Student: How does an antibody grip a site where exposed leucines and a proline lie among arginines, histidines and backbone groups that need polar partners? The target is an RT0821/Lpp0805 family surface protein from Aeromonas.

Target sequence: MMRTLIPLLALWLAACANQNQPPLYQEMNEADVRLANQTLQQALQERSKGETLTWSNVENRHFGSITPLRTFRQQSGLYCRDYREDLYIGTRHQTWQDTACRHHSGRWLPLRG

Starting Fv: VH: EVQLVESGGGLVQPGGSLRLSCAASGFTLSFYDMNWVRQAPGKGLEWVSYIGTTSTSTYYADSVKGRFTISRDNAKNSLYLQMNSLRAEDTAVYYCARPGVETPHSPGFFAIDYWGQGTLVTVSS VL: DIVMTQSPLSLPVTPGEPASISCRSSQSLNLFKIYIFLDWYLQKPGQSPQLLIYLASNRASGVPDRFSGSGSGTDFTLKISRVEAEDVGVYYCMQSLKRPTFGQGTRLEIK

Backbone model:
Amino acid sequence: MMRTLIPLLALWLAACANQNQPPLYQEMNEADVRLANQTLQQALQERSKGETLTWSNVENRHFGSITPLRTFRQQSGLYCRDYREDLYIGTRHQTWQDTACRHHSGRWLPLRG
Amino acid sequence: EVQLVESGGGLVQPGGSLRLSCAASGFTLSFYDMNWVRQAPGKGLEWVSYIGTTSTSTYYADSVKGRFTISRDNAKNSLYLQMNSLRAEDTAVYYCARPGVETPHSPGFFAIDYWGQGTLVTVSS
Amino acid sequence: DIVMTQSPLSLPVTPGEPASISCRSSQSLNLFKIYIFLDWYLQKPGQSPQLLIYLASNRASGVPDRFSGSGSGTDFTLKISRVEAEDVGVYYCMQSLKRPTFGQGTRLEIK
Repeated sequence: MMRTLIPLLALWLAACANQNQPPLYQEMNEADVRLANQTLQQALQERSKGETLTWSNVENRHFGSITPLRTFRQQSGLYCRDYREDLYIGTRHQTWQDTACRHHSGRWLPLRG
Repeated sequence: EVQLVESGGGLVQPGGSLRLSCAASGFTLSFYDMNWVRQAPGKGLEWVSYIGTTSTSTYYADSVKGRFTISRDNAKNSLYLQMNSLRAEDTAVYYCARPGVETPHSPGFFAIDYWGQGTLVTVSS
Repeated sequence: DIVMTQSPLSLPVTPGEPASISCRSSQSLNLFKIYIFLDWYLQKPGQSPQLLIYLASNRASGVPDRFSGSGSGTDFTLKISRVEAEDVGVYYCMQSLKRPTFGQGTRLEIK
């Protein structure tokens, strides 16, 4: 009886929190964004599939990582890479996947943002 | 306060060389892509060159490729444009320019948000 | 290179009236789902250029809400809902899909 109430309440709380919780990246400050974007550029330029590159902001203890996944060439001729991004703020953690393609300037541009 | 101050402009004969400098303050230059943009007297804007943060990413307009070289010295917080084989059509005010700060929701990576006052280069015999 | 064509090249406006500036590119400036590599700049008399609009429709920090950008593909518009005296200057569109190129400029004047 107590186990049935706990699963229902836990599902309700988890579902509500997940659906109503804003994306963790909205809590990044300017320094976090700069570190994350520099890490993205370096990881996609230099790291092999599965080779994670991390960043940390020593002032607020936020940290994250970029893990390159497959590499492919888009129909436009641009080189693209899938990647996983992880973000840690306090005890909270969120993960995203996106694709970035290399602009003629050498900069990798996320497709979804 | 973000500031960009160009210097090194002047009068030079065709075929000559000139080196422009841009002193940056209020931000760490090594964290930003940088641009040179020029404007001939009474004319419109023309992009000249770009240098990325990853050290080897440089781009040039066709009109200057092979004659101009963009570089940076992060220890001096400075951007440079070496201009060789100068021509009369290179006469312009040259601006040092930096893109704005990115956010996770605003990937305007190439928009030029900060401009210096410019330095005049005159190529004339 | 991508050619950027602005019209009109000269735009006299009475204060308080709207103004509209067109920019057309020789090829689409769309990339993927979210990038439209078209920016707008204003150069006031005697000043360096300043960014007004980036990615076709986003106002830069500190730009009044009377400025708006729209368009995609090859056709873009900058609108000023009510022109003020401080809006005088030359307006440029720029593409950055490839090596950047500017339009010729549109001179906005008070008549």

Tutor: It has to cover greasy surface without stranding polar groups. Every structure and outcome here comes from a prediction model, not from an experiment. H: and L: mark the binder's heavy and light chains, target residues have no prefix, and numbering is sequential along each chain.

Student: Take H:Phe109Val with L:Ile34Arg. In CDR-H3, the phenylalanine rests on Arg107, Leu109 and Pro110; in CDR-L1, the isoleucine meets Leu111 and Arg112.

Tutor: Predicted affinity is higher, making this the current lead. H:Val109 only grazes Arg107, while L:Arg34 lies against Arg112 and hydrogen-bonds to the Pro110 backbone. That bond may explain the gain, though the mutations come together.

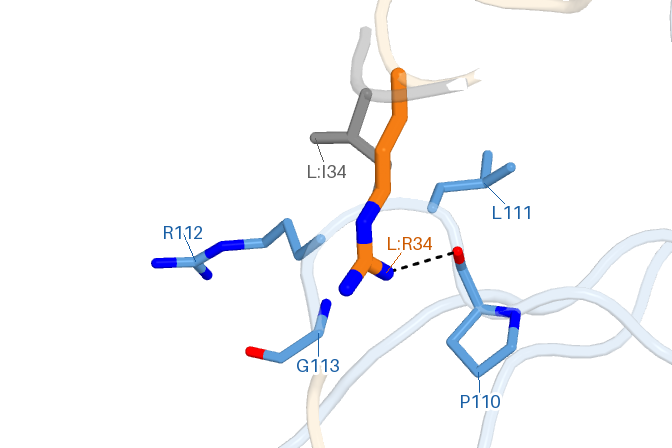
L:Ile34Arg beside Pro110, Leu111 and Arg112, with the old side chain gray, the new one orange and target residues blue. Dashes in these pictures mark polar contacts in a single prediction; only those that persist from model to model count as bonds in the text.

Student: What about changing those same residues, with H:Val109Glu and L:Arg34Thr?

Tutor: That variant is a much poorer predicted binder. The glutamate finds no stable partner, threonine bonds to the Leu111 backbone instead of Pro110, and H:His105 loses a hydrogen bond to Glu85. Either mutation could be responsible.

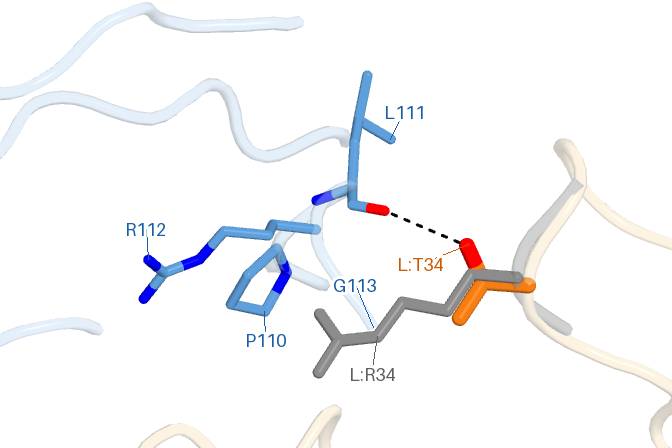
L:Arg34Thr with Pro110 through Gly113.

Student: Consider H:Phe31Thr, H:Ser57Leu and H:Pro104Tyr. The old residues touch Arg34 and Gln38, the edge of Ser105, and Val33, respectively.

Tutor: The predicted effect is neutral, so the lead stays. Tyrosine spreads across Tyr25, Met28, Val33 and Ala36 and bonds to Glu85, and leucine settles against Ser105. However, threonine gives up Arg34, and H:His105 trades its Glu85 bond for the Gly113 backbone. Gains and losses may cancel.

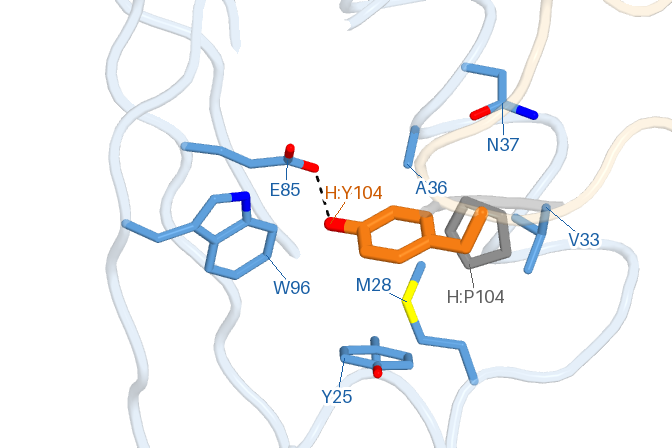
H:Pro104Tyr among Tyr25, Met28, Val33, Ala36 and Glu85.

Student: And H:Ser30Phe with L:Tyr35Trp? The serine has no lasting contact; the tyrosine covers Leu109 and hydrogen-bonds to the Pro110 backbone.

Tutor: The pair is expected to hurt. H:Phe30 still touches nothing consistently, and tryptophan keeps both interactions while also leaning on Pro110. The contacts don't explain the decline.

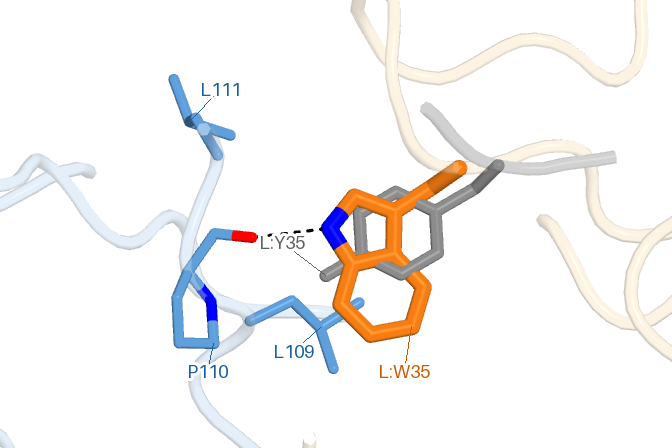
L:Tyr35Trp next to Leu109, Pro110 and Leu111.

Student: What does L:Tyr35Val do alone at that spot?

Tutor: Predicted affinity is far lower, and the binder cannot be placed reliably. Valine presumably lacks both the reach to cover Leu109 and a donor for the backbone bond.

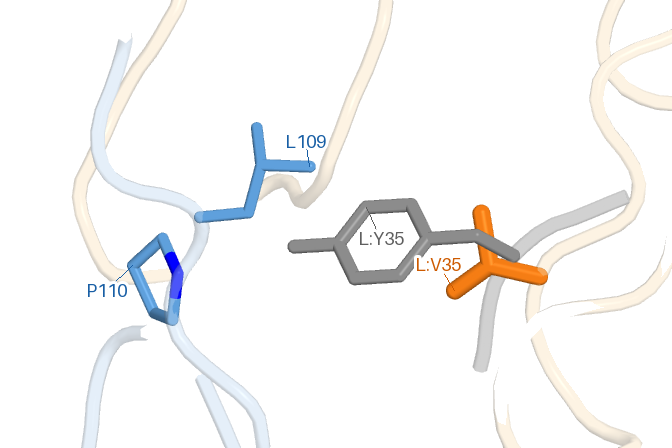
L:Tyr35Val near Leu109 and Pro110, overlaid on the current lead's pose.

Student: How about H:Glu102Leu, where the glutamate hydrogen-bonds to Asn37?

Tutor: Predicted affinity is essentially unchanged, and the lead stands. Leucine bonds to Asn37 through its backbone and reaches Leu109 and Pro110, while H:Pro104 leaves Val33. The carboxylate seems dispensable.

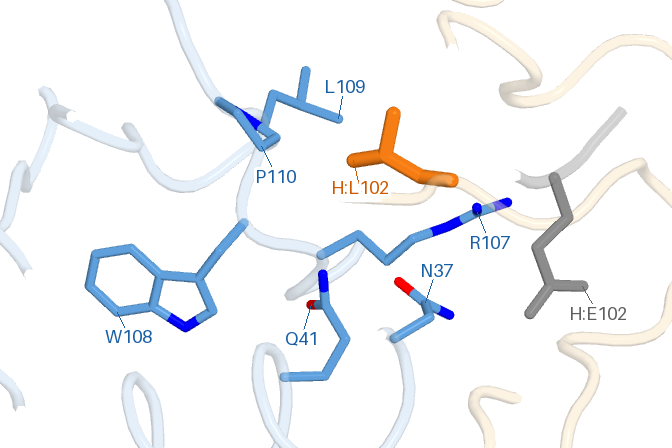
H:Glu102Leu near Asn37, Leu109 and Pro110, with the old binder overlaid on the new pose.

Student: L:Arg34Gly removes the side chain that meets Pro110 and Arg112. What happens?

Tutor: It is expected to hurt. Glycine makes no steady contact, and new interactions from H:Tyr59 and L:Phe32 don't compensate. This single change suggests that the arginine itself contributes.

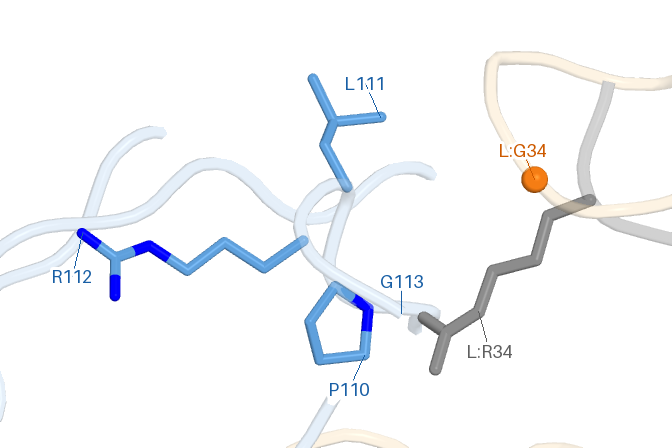
L:Arg34Gly beside Pro110 through Gly113.

Student: Now H:Tyr50Thr, H:His105Glu and L:Arg34Tyr. H:Tyr50 contacts Ser105. The histidine touches Tyr25, Trp96 and Gly113 and bonds to Glu85, and the arginine still holds Pro110 and Arg112.

Tutor: The predicted effect is strongly negative. Threonine loses Ser105, the glutamate shifts to Arg112, and L:Tyr34 keeps Arg112 without the Pro110 bond. L:Leu97 also loses its backbone bond to His104. An acid near Glu85 may be repelled, but the losses can't be separated.

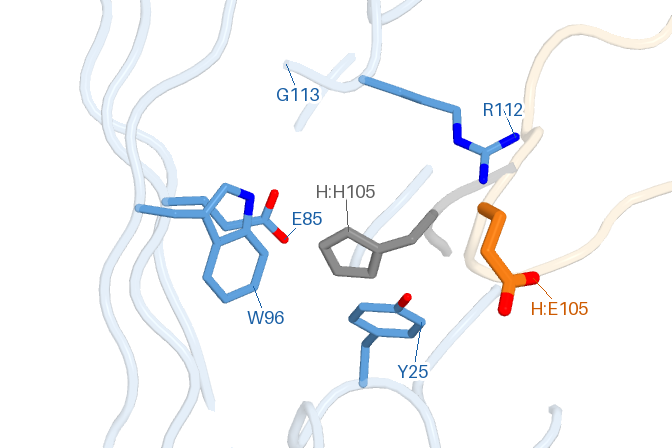
H:His105Glu with Tyr25, Glu85, Trp96, Arg112 and Gly113.

Student: What if that histidine changes through H:His105Thr, alongside H:Gly108Glu? The glycine just brushes Arg107 and Leu109.

Tutor: Predicted affinity is much lower, with no dependable binding arrangement. Threonine may be too short for Glu85, or replacing glycine may strain the loop; both are guesses.

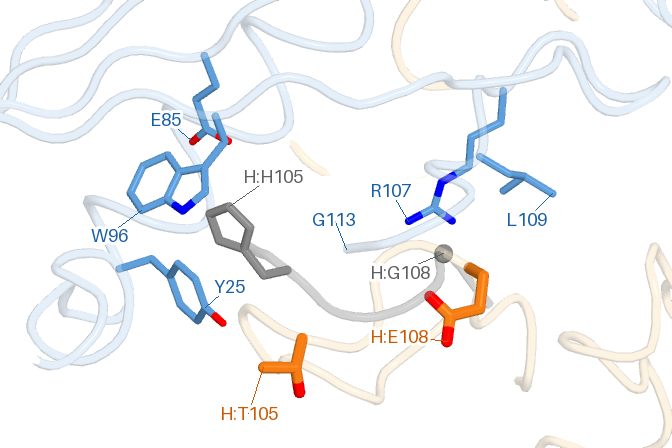
H:His105Thr and H:Gly108Glu near Glu85, Trp96, Arg107 and Leu109, overlaid on the current lead's pose.

Student: Take H:Pro104Leu, L:Tyr35Phe and L:Ser96Asn. Proline touches Val33, tyrosine holds Leu109 and Pro110, and the serine's backbone bonds to His103.

Tutor: This is a far poorer predicted binder. Leucine meets Leu40 instead. Phenylalanine keeps Leu109 but has no hydroxyl for Pro110. Asparagine bonds to His103 and His104, yet its CDR-L3 neighbours L:Leu97 and L:Lys98 lose their hold there. The missing hydroxyl and the disturbed loop are both plausible causes.

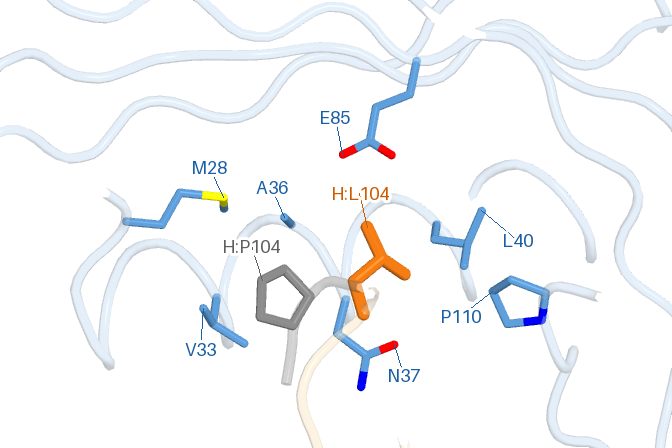
H:Pro104Leu among Val33, Ala36, Asn37 and Leu40.

Student: And L:Tyr35Asp, putting an acid where the ring meets Leu109 and Pro110?

Tutor: It is expected to hurt badly, and the modelled placement becomes uncertain. A carboxylate probably suits neither a leucine surface nor a backbone carbonyl, since it is charged and cannot donate a hydrogen bond.

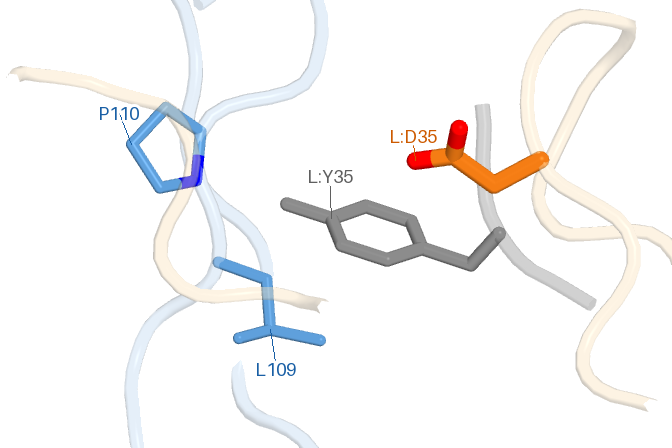
L:Tyr35Asp near Leu109 and Pro110.

Student: L:Arg34Glu reverses the charge beside Pro110 and Arg112. How does it fare?

Tutor: The predicted effect is negative. Glutamate only skims Leu111 and Arg112, forming no salt bridge. Reaching the Pro110 backbone with a donor appears to matter more than complementing the nearby positive charge.

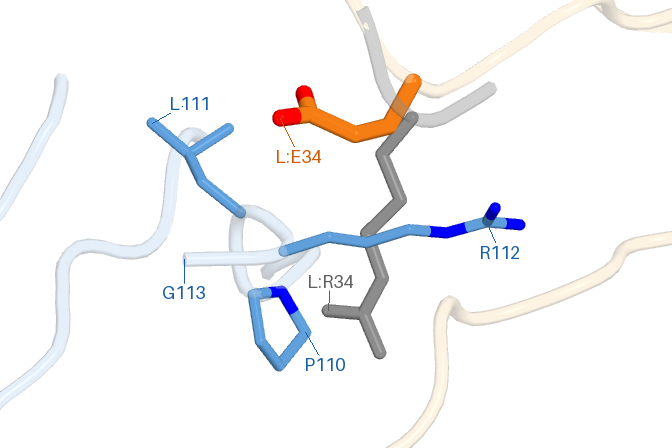
L:Arg34Glu with Pro110, Leu111 and Arg112.

Student: What about H:Glu102Leu, H:Pro104Tyr and H:His105Lys together? The old residues meet Asn37, Val33 and the area around Glu85 and Trp96, respectively.

Tutor: This is a better predicted binder and becomes the current lead. Lysine forms salt bridges with Glu85 and Asp98, bonds to Tyr83 and touches Pro110 and Gly113. Tyrosine contacts Tyr25, Met28, Ala36 and Trp96 and also bonds to Glu85; leucine makes only glancing contact. Lysine plausibly suits this acidic spot, but no variant isolates it from the other two mutations.

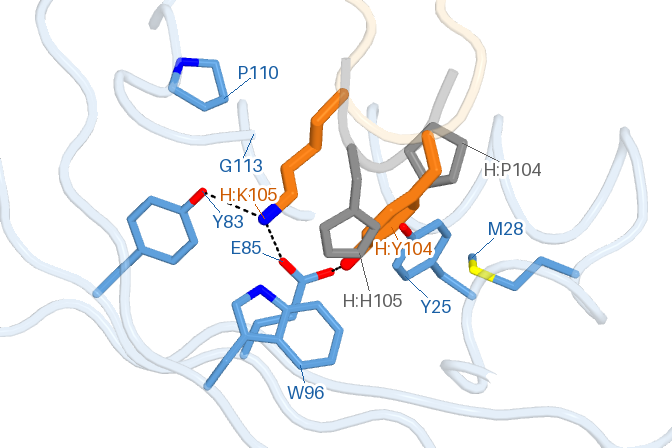
H:His105Lys and H:Pro104Tyr among Tyr25, Met28, Tyr83, Glu85 and Trp96.

Student: Consider H:Phe31Tyr, H:Asp33Thr and L:Leu97Val. Phenylalanine lies against Arg34 and Gln38, aspartate forms a salt bridge with Arg107, and the leucine's backbone bonds to His103 and His104.

Tutor: Predicted affinity is sharply lower. Valine preserves the backbone bonds, but tyrosine keeps only Arg34, threonine scarcely reaches Arg107, and H:Phe110 loses Ser105. The broken salt bridge is the likeliest cause, though it isn't tested alone.

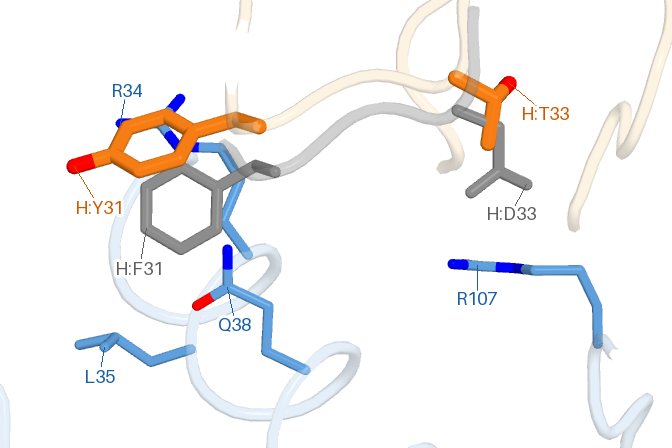
H:Phe31Tyr and H:Asp33Thr near Arg34, Gln38 and Arg107.

Student: What does L:Leu31Phe do? That CDR-L1 leucine touches Leu78.

Tutor: It is expected to help, and the variant takes over as the current lead. The ring keeps Leu78 and extends to Cys101, His103 and Leu109, while L:Phe37 gains contact with His103. A broader side chain probably covers this largely nonpolar patch more fully.

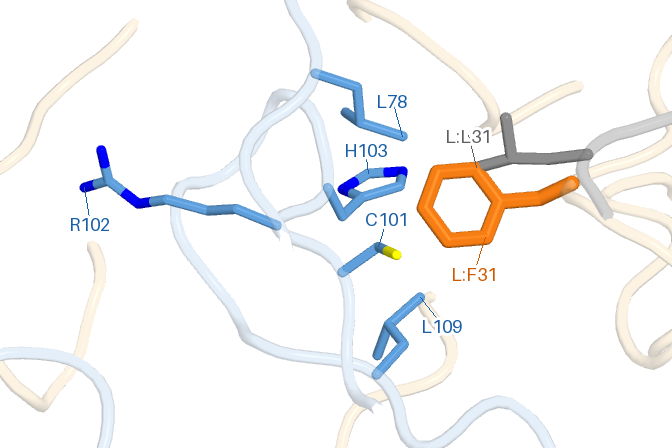
L:Leu31Phe against Leu78, Cys101, His103 and Leu109.

Student: And H:Val101Phe, at a CDR-H3 position with no steady target contact?

Tutor: The predicted effect is negligible, so it isn't kept. The ring reaches Val33 and Arg34 on the target's helix, but that added contact apparently offers little net benefit.

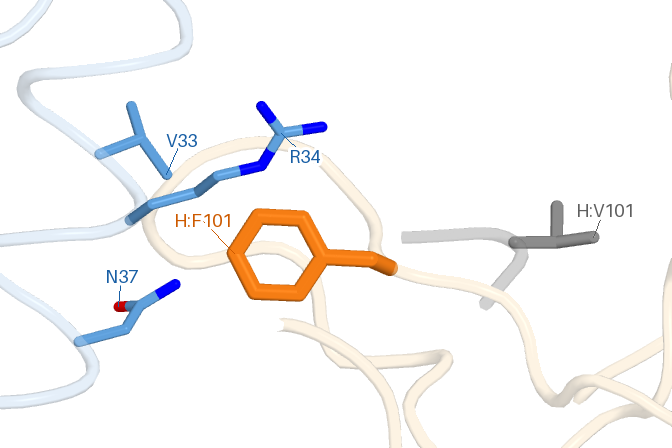
H:Val101Phe near Val33, Arg34 and Asn37, with the old binder overlaid on the new pose.

Student: How about H:Tyr50Gln, H:Phe110Asp and L:Phe32Val? H:Tyr50 touches Ser105; H:Phe110 covers His103, Ser105 and Arg107; L:Phe32 spans Gln74, Leu78, Cys101 and Leu111.

Tutor: The combination is expected to hurt greatly. Glutamine loses contact, valine retains only Cys101 and Leu111, and L:Arg34 leaves Arg112. Aspartate gains a salt bridge with Arg107, which apparently cannot repay the loss of so much aromatic packing.

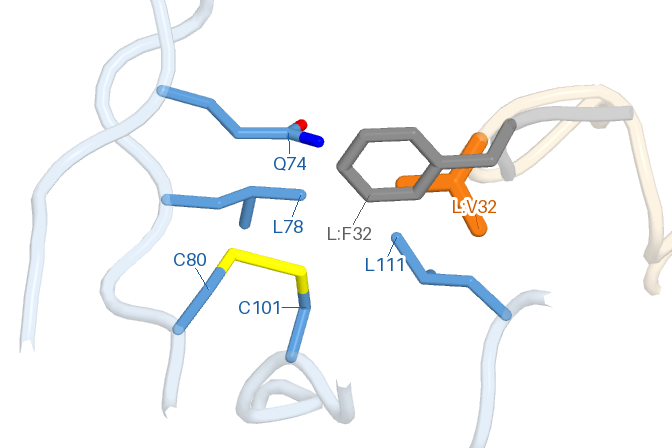
L:Phe32Val with Gln74, Leu78, Cys101 and Leu111.

Student: Which design comes out best overall?

Tutor: The one carrying H:Glu102Leu, H:Pro104Tyr, H:His105Lys, H:Phe109Val, L:Leu31Phe and L:Ile34Arg. It is a far better predicted binder than the start, with a confidently modelled interface. Here H:Lys105 touches Trp96 and Gly113 without its earlier salt bridges, so those remain uncertain.

Final sequences: VH: EVQLVESGGGLVQPGGSLRLSCAASGFTLSFYDMNWVRQAPGKGLEWVSYIGTTSTSTYYADSVKGRFTISRDNAKNSLYLQMNSLRAEDTAVYYCARPGVLTYKSPGVFAIDYWGQGTLVTVSS VL: DIVMTQSPLSLPVTPGEPASISCRSSQSLNFFKRYIFLDWYLQKPGQSPQLLIYLASNRASGVPDRFSGSGSGTDFTLKISRVEAEDVGVYYCMQSLKRPTFGQGTRLEIK

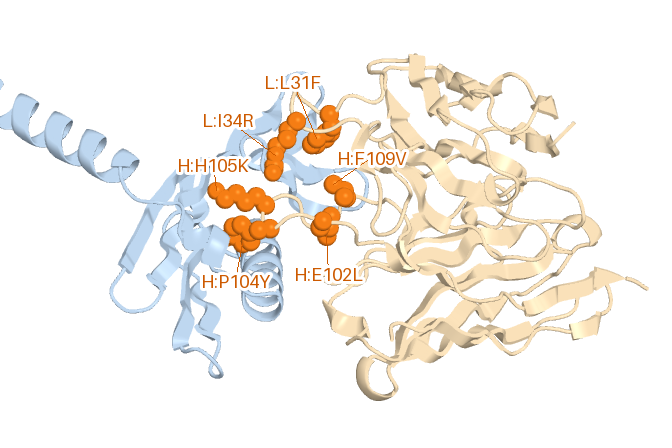
The final complex, with the target pale blue, the binder pale orange and side chains that differ from the start as orange spheres.

Student: So what does this target want from a binder?

Tutor: The predictions favor aromatic cover over Leu78, Cys101, Leu109 and Leu111, with hydrogen-bond donors for the Pro110 backbone. Single mutations support phenylalanine at L:31, arginine at L:34 and tyrosine at L:35.

Combined mutations give weaker evidence for keeping aromatic rings at L:32, H:50 and H:110, aspartate at H:33 facing Arg107, and the CDR-L3 backbone bonds to His103. Near Glu85, the predictions favor tyrosine at H:104 together with lysine at H:105.

They argue against small or acidic residues at L:34 and L:35 and, less firmly, against acids at H:105 and H:108 through H:110, even with target arginines nearby. Extra nonpolar contact from H:101 or H:102 alone brings no predicted gain.